The target was a YhcH/YjgK/YiaL family protein from Coriobacteriia.

Target sequence: MIFTSLADAARNDVTSARMAKALEFLTRPDLAELAPGRHEIMGDEVFANVQELTTVRPGEKNYEAHRRYADVHYVISGEELMGVAPVGECEPVGEFSEADDFGLYVPGDREAWATLRPGDLVVTPPCDAHKPGCCPGEPAPLKKVCVKVLVD

Starting binder sequence: SAYERLREYFLELSGKRRLSEAEKAELRRLAREAFEEIARKLRARGLSDAQIRAYLVSFVQGGPFQLVPEAGEAARVFQDFGEAYIDANFPPQ

Modelled complex:
Amino acid sequence: MIFTSLADAARNDVTSARMAKALEFLTRPDLAELAPGRHEIMGDEVFANVQELTTVRPGEKNYEAHRRYADVHYVISGEELMGVAPVGECEPVGEFSEADDFGLYVPGDREAWATLRPGDLVVTPPCDAHKPGCCPGEPAPLKKVCVKVLVD
Amino acid sequence: SAYERLREYFLELSGKRRLSEAEKAELRRLAREAFEEIARKLRARGLSDAQIRAYLVSFVQGGPFQLVPEAGEAARVFQDFGEAYIDANFPPQ
């Protein structure tokens, strides 16, 4: 994973043309006012999912992972506790959906945790299972963007 | 499968800002069938109600339709119904 801020993201040496489009989208002056749902950036290669949710306690969720897309997780308002674990050390729960590029997992003994505040971002490549939308304390409202970035 | 039928209906509703009451009712019906299929499969694999709850919370909150074109009101209806279904059938421990 990469855990940084939007302000510092341009100093990261790991970028692609698609990732640059994702970061550019997050600089929109109207970002906080975008409606929940999918927003197209570059067809199916780069798109944003704007989410409004109530955070849950970490023990009440599974980890998720994707094979075709990297995620850029960005907090608009609220606070997000996010777990990250190597997907190769996780046990699948249920079947992986090829159509939705989505699977759920239980982690092994190794987890890293990041607390994201407005302006912070986490990049999770396909090898990083992640548990988004968690509360660091009590459940609370969260508005976030997950930009999906197609990997080769 | 019940999941595939739900996904297909989500695609059909894609781009609608507002749903009719009939469309909301159909979406809830298909969502219930998908949740029941998921729960049945997980229970057959030996998962507890708490483990099934964690899966369903993650499934509903994570947005398994992340690759589906804009869902609009359908996504909200699905999320609200999913939360209600989970709390009613798999209450917190």

All structures and binding outcomes below were predicted by computation, not measured.

## Mutant 1

Y55F+Q61N+G62Y altered the binder's third helix and the following loop. Y55 lay against target V93 and L104, Q61 hydrogen-bonded to target K61, and G62 grazed target E64 and F102. With these mutations, predicted affinity fell sharply. F55 preserved the tyrosine's contacts, but the shorter N61 lost the hydrogen bond, and Y62 pressed against target Q51, E64, F102 and P132. The missing bond or the added bulk may have been responsible.

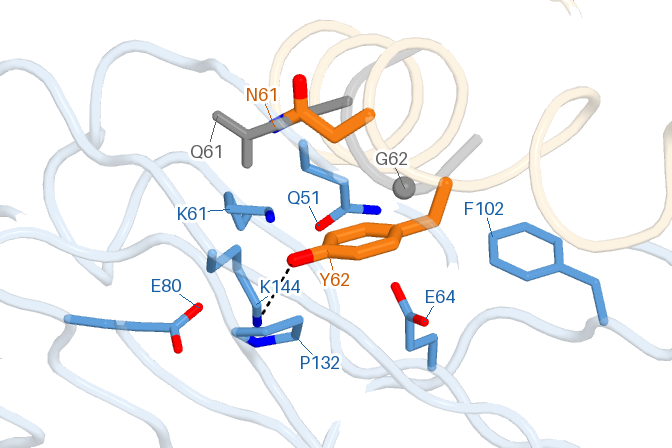
G62Y and Q61N near target Q51, K61, E64 and F102, with old side chains gray, new ones orange and target residues blue. Throughout, dashed lines are the polar contacts of just the one model drawn; the text goes by what most predictions agree on, which may be fewer bonds.

## Mutant 2

L47F+F59E+L67I replaced L47 and F59, which brushed target V93 and L104 respectively, and loop residue L67, which nestled against target F47, D100 and D101 while its backbone bonded to target R38. Binding was predicted to be disfavored, though with some doubt. F47 of the binder met target V93 more fully, but E59 made little contact and I67 lost the leucine's interactions, perhaps because its branching suited the site poorly.

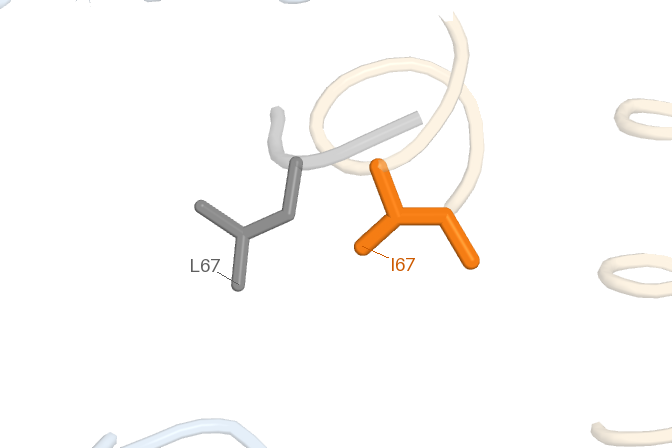
L67I, with the old binder laid onto the new pose.

## Mutant 3

In Y3R+R7K+L47M, two mutations lay in the first helix. There Y3 hydrogen-bonded to target D100, while R7 formed a salt bridge with D100 and bonded to the target's A99 backbone. L47 was peripheral. For predicted binding, this was a step backward. R3 gained a salt bridge to D100 and M47 changed little, but K7 made no lasting contact. Lysine apparently could not match arginine's reach and multiple hydrogen-bond donors.

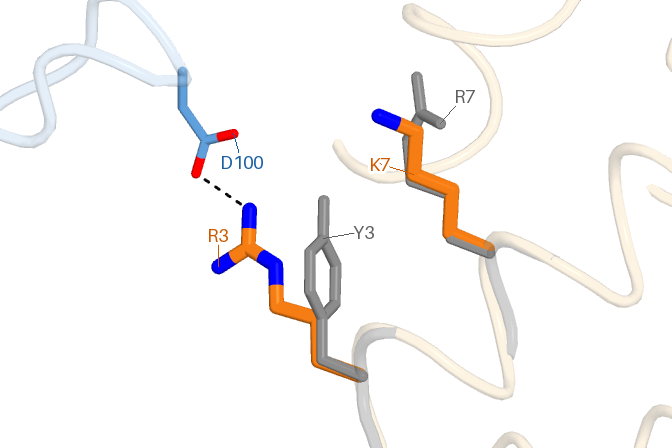
Y3R and R7K beside target D100, with the old binder laid onto the new pose.

## Mutant 4

Y3R+A71T+G72A again replaced the tyrosine bonded to target D100, along with two residues at the start of the fourth helix that had no stable target contact. The complex was expected to strengthen, and this mutant became the parent sequence. R3 paired with D100, now with R7 intact. A72 rested on target P36, which T71 skimmed. Charge pairing and alanine's helix-favoring methyl group could both have helped.

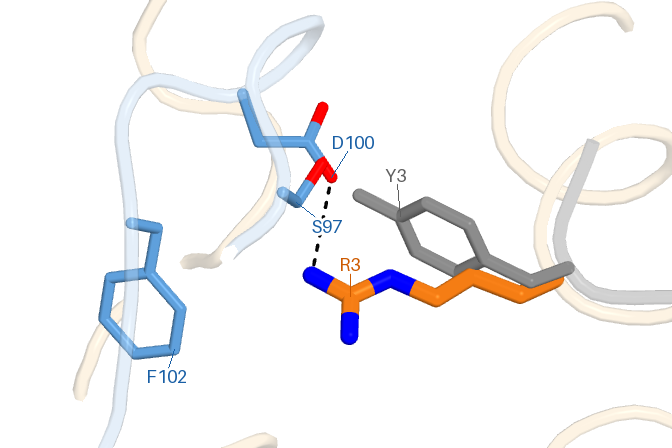
Y3R with target S97, D100 and F102.

## Mutant 5

R45L+Q66H+Q79K changed R45, at the fringe near target G94; Q66, hydrogen-bonded to target K148; and Q79, against target L53. Predicted affinity stayed about the same, and the parent sequence was retained. The new histidine kept the K148 bond and added contacts with target N49 and F102, while L45 and K79 behaved like their predecessors. Lost packing at binder R7 and P64 may have offset the gains.

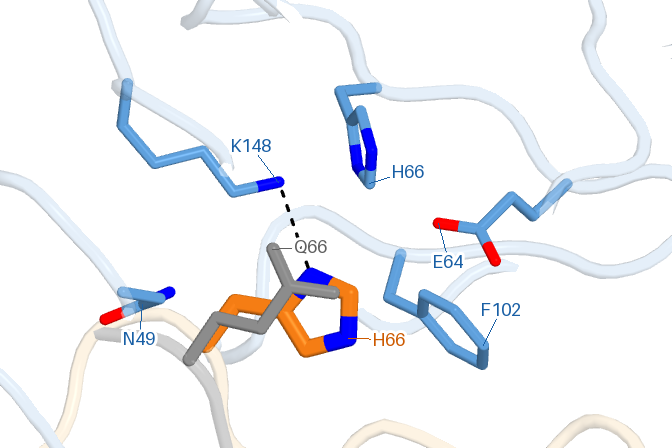
Q66H among target N49, E64, H66, F102 and K148.

## Mutant 6

F59K+L67R+Q79L replaced F59, marginally touching target L104; L67, now seated against target F47, Y69 and D100; and Q79, beside target L53. The modelled interaction was strongly disfavored. K59 reached target F102 and L104, and L79 stayed against L53. R67 found new hydrogen bonds but gave up target R38 and F47, and placed its positive charge near target R68. Repulsion and lost hydrophobic packing were plausible causes.

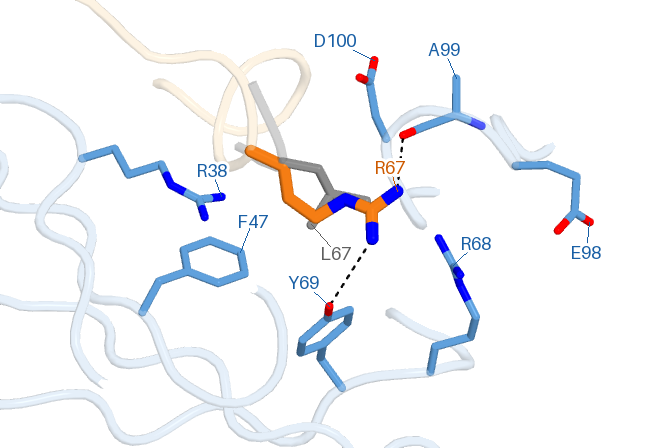
L67R near target R38, F47, R68, Y69 and A99.

## Mutant 7

R17E+Y55F+L67G combined a loop position away from the target with Y55, against target V93 and L104, and L67, against target F47 and Y69. In predicted binding, it fell far behind the parent sequence. E17 remained out of contact and F55 reproduced the tyrosine's interactions. G67 lost both the packing and the backbone bond to target R38, making removal of the leucine the likeliest explanation.

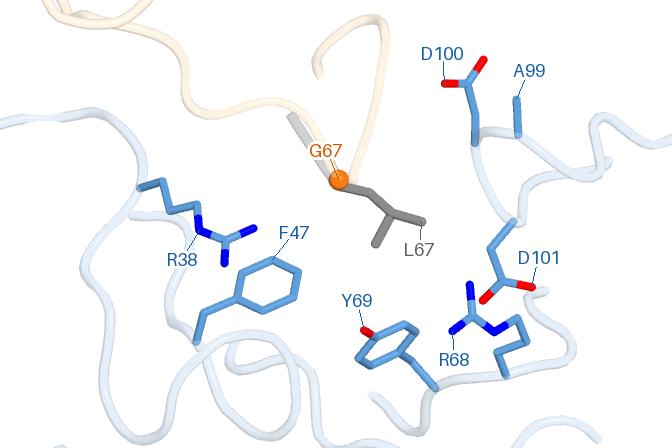
L67G with target R38, F47, Y69 and D100.

## Mutant 8

L47Y+F65I+R76D altered L47, close to target V93; F65, resting on target D100; and R76, which had no persistent partner. The complex was expected to weaken greatly. Y47 leaned on V93, but I65 lost contact and D76 approached the like-charged target E52. Binder L67 also lost its hold on target R38 and Y69, suggesting that the loop had been disturbed.

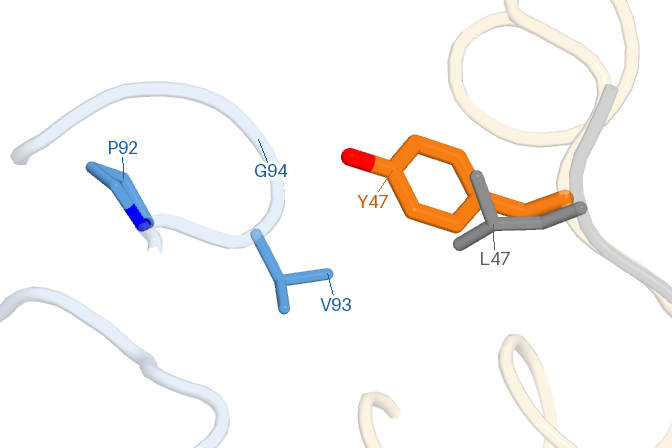
L47Y beside target P92, V93 and G94.

## Mutant 9

F65W+Q66F+L67D rewrote consecutive loop residues: F65 against target D100, Q66 bonded to target K148, and L67 against target F47 and Y69. Predicted affinity dropped steeply. Both new aromatic residues lay against target Q51, the K148 bond vanished, and D67 sat near the negative charge of D100. The loop had probably traded well-matched contacts for repulsion.

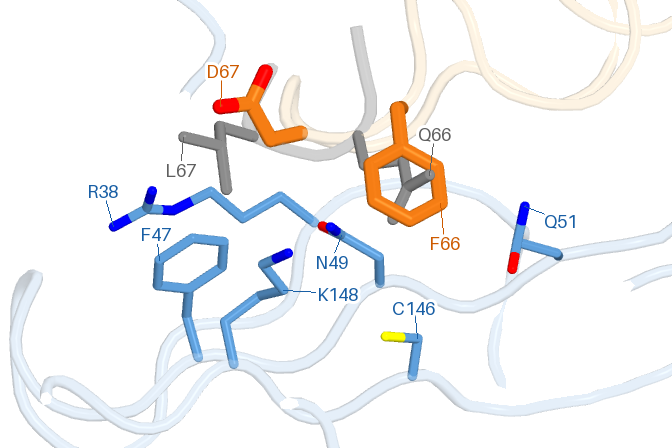
L67D and Q66F near target R38, F47, N49, Q51 and K148, with the old binder laid onto the new pose.

## Mutant 10

R45Y+S58D+F59R replaced R45 and F59, both in slight contact with the target, and S58, which bonded to the target's N62 backbone and lay against its L104. Binding was heavily disfavored in the prediction. Y45 met target V93 and G94, while R59 only grazed target F102. D58 paired with target K61 but approached target E64. The binder shifted and Y55 lost target N62 and V93, possibly because the charged replacements could not sit where serine and phenylalanine had.

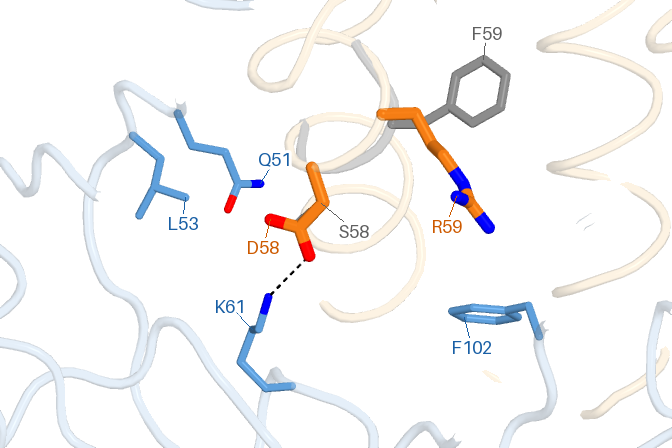
S58D and F59R near target Q51, L53, K61 and F102, with the old binder laid onto the new pose.

## Mutant 11

E70L+A75Y+E83Q changed loop residue E70, which skirted target G37 and R38, and two fourth-helix residues without stable contacts. Predicted binding improved, making this the new parent sequence. L70 formed a backbone-to-backbone bond with target R38. Y75 spread across target P36 and Q51 and bonded to the target's E52 backbone, while Q83 stayed clear. Tyrosine's ring and hydroxyl seemed suited to this partly polar surface, although its contribution was not isolated.

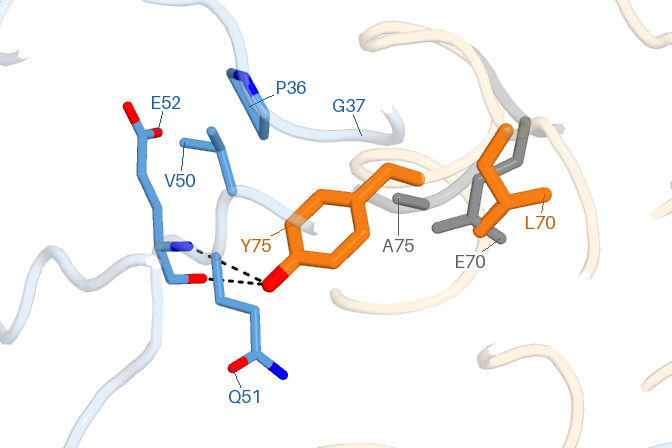
A75Y and E70L with target P36, G37, Q51 and E52.

## Mutant 12

Y55F+V57L+P64G replaced Y55, against target V93 and L104; V57, against target V56 and K61; and P64, lightly touching target D100. The complex was expected to strengthen, and the mutant became the parent sequence. F55 kept the same contacts, and L57 and G64 touched the target only lightly. Nearby, binder G63 gained a backbone bond to target E64, and binder Q66 exchanged its E64 bond for one to the target's D100 backbone. Replacing rigid proline may have let the loop settle better.

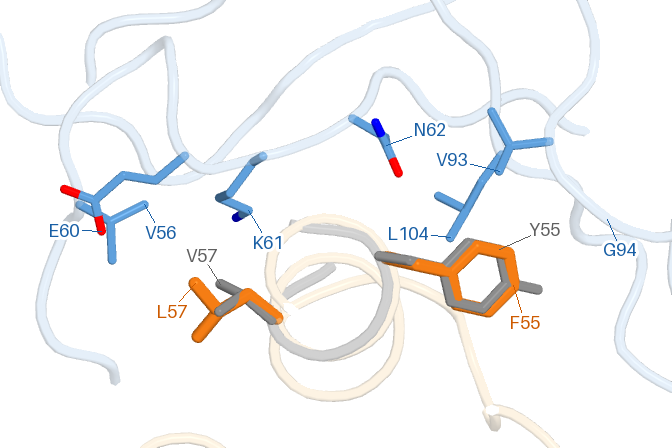
Y55F and V57L near target V56, E60, K61, V93 and L104.

## Mutant 13

S20T+V60T+L67G changed two residues lacking stable target contacts, together with the leucine against target F47, Y69 and D100. Predicted affinity decreased greatly. Neither threonine engaged the target. G67 retained the backbone bond to target R38 but lost the packing, and binder F55, S58 and G63 also lost contacts. The leucine side chain itself therefore appeared important.

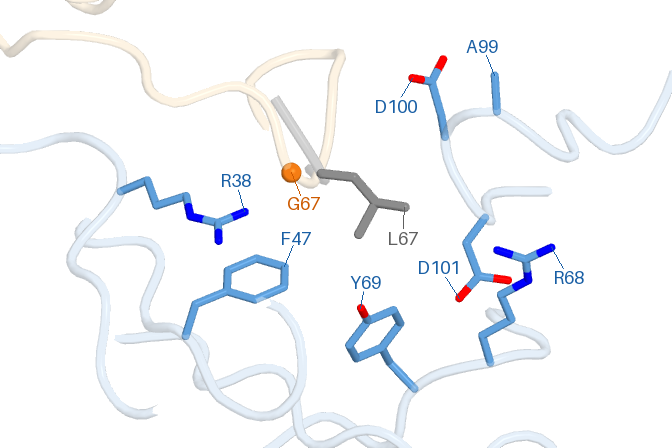
L67G near target R38, F47, Y69 and D100.

## Mutant 14

Q61L+G63R+F65W replaced Q61, hydrogen-bonded to target Q51, T54 and K61; G63, bonded through its backbone to target E64; and F65, grazing target D100. The computed interaction was strongly disfavored. L61 kept only the backbone bond to Q51, and W65 found no partner. R63 formed a salt bridge with E64 but neared the positive target K144. That repulsion and the loss of glutamine's amide may have outweighed the new pairing.

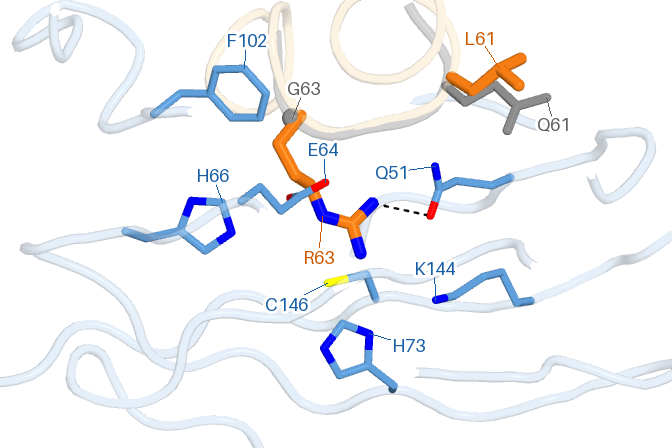
G63R and Q61L near target Q51, E64, F102 and K144.

## Mutant 15

R53H+Q61M+L70F altered R53, at the edge of target E60; Q61, bonded to target Q51, T54 and K61; and L70, backbone-paired with target R38. For predicted binding, this was a step down from the parent sequence. H53 and F70 preserved the earlier contacts. M61 lay against target V56 and K61 but lost the T54 and K61 bonds, suggesting that nonpolar contact could not replace them.

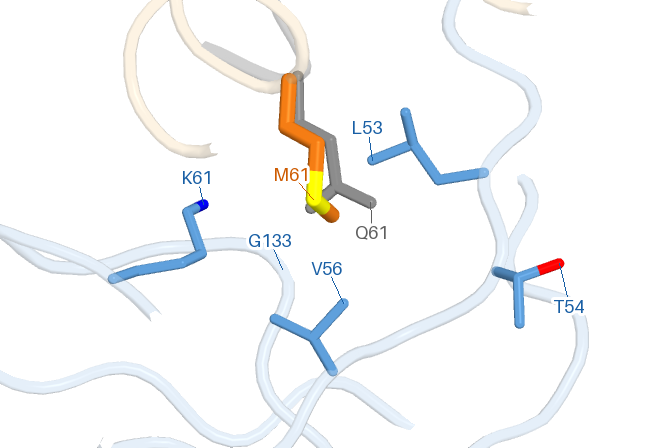
Q61M with target L53, T54, V56 and K61.

## Mutant 16

R3Y+F59Y+Y75W replaced R3, salt-bridged to target D100; F59, brushing target F102 and L104; and Y75, engaged with target P36, Q51 and E52. The complex was expected to weaken substantially. Y59 gained packing against F102, but Y3 offered D100 only a hydrogen bond. W75 lost the E52 bond and most of the tyrosine's contact, probably through its different shape and missing hydroxyl.

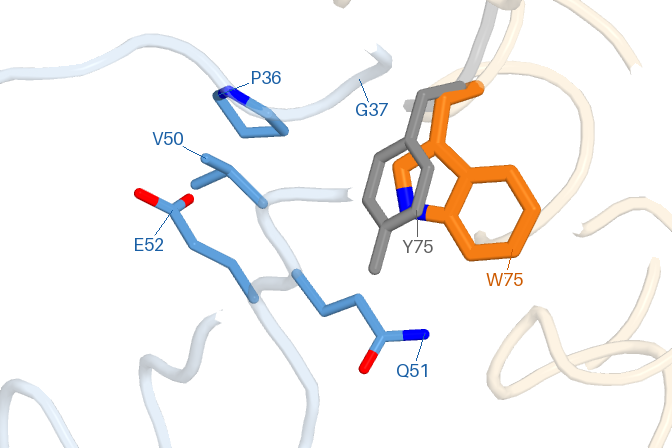
Y75W near target P36, Q51 and E52.

## What the predictions favored

Mutant 12 was the best design, with a confidently modelled interface and far better predicted binding than the start. It carried Y3R+A71T+G72A, E70L+A75Y+E83Q and Y55F+V57L+P64G.

Final binder sequence: SARERLREYFLELSGKRRLSEAEKAELRRLAREAFEEIARKLRARGLSDAQIRAFLLSFVQGGGFQLVPLTAEAYRVFQDFGQAYIDANFPPQ

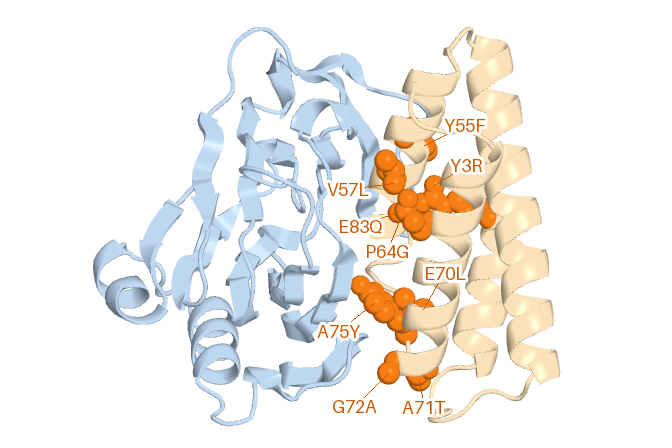
The final complex, with the target pale blue, the binder pale orange and side chains differing from the start as orange spheres.

Because mutations came in groups, individual preferences remained inferences. The predictions favored arginines at binder positions 3 and 7 facing target D100, and leucine at 67 against target F47 and Y69. Every mutant replacing that leucine fared worse, though less certainly with isoleucine.

They also favored an aromatic ring at binder position 55 over target V93 and L104, a small serine at 58 bonding to target N62, and glutamine at 61 for target T54 and K61. The following loop did best with glycines at 62 to 64 and a hydrogen-bonding residue at 66, glutamine or histidine, for target K148. Backbone bonds from 67 and 70 held target R38, while alanine at 72 and tyrosine at 75 covered target P36.

Changes to avoid included bulky residues at 62 and 63, nonpolar ones at 61, replacements for F59 or F65, and like charges near target E52, E64, R68, D100 or K144. New contacts generally did not improve predicted binding when established ones were sacrificed.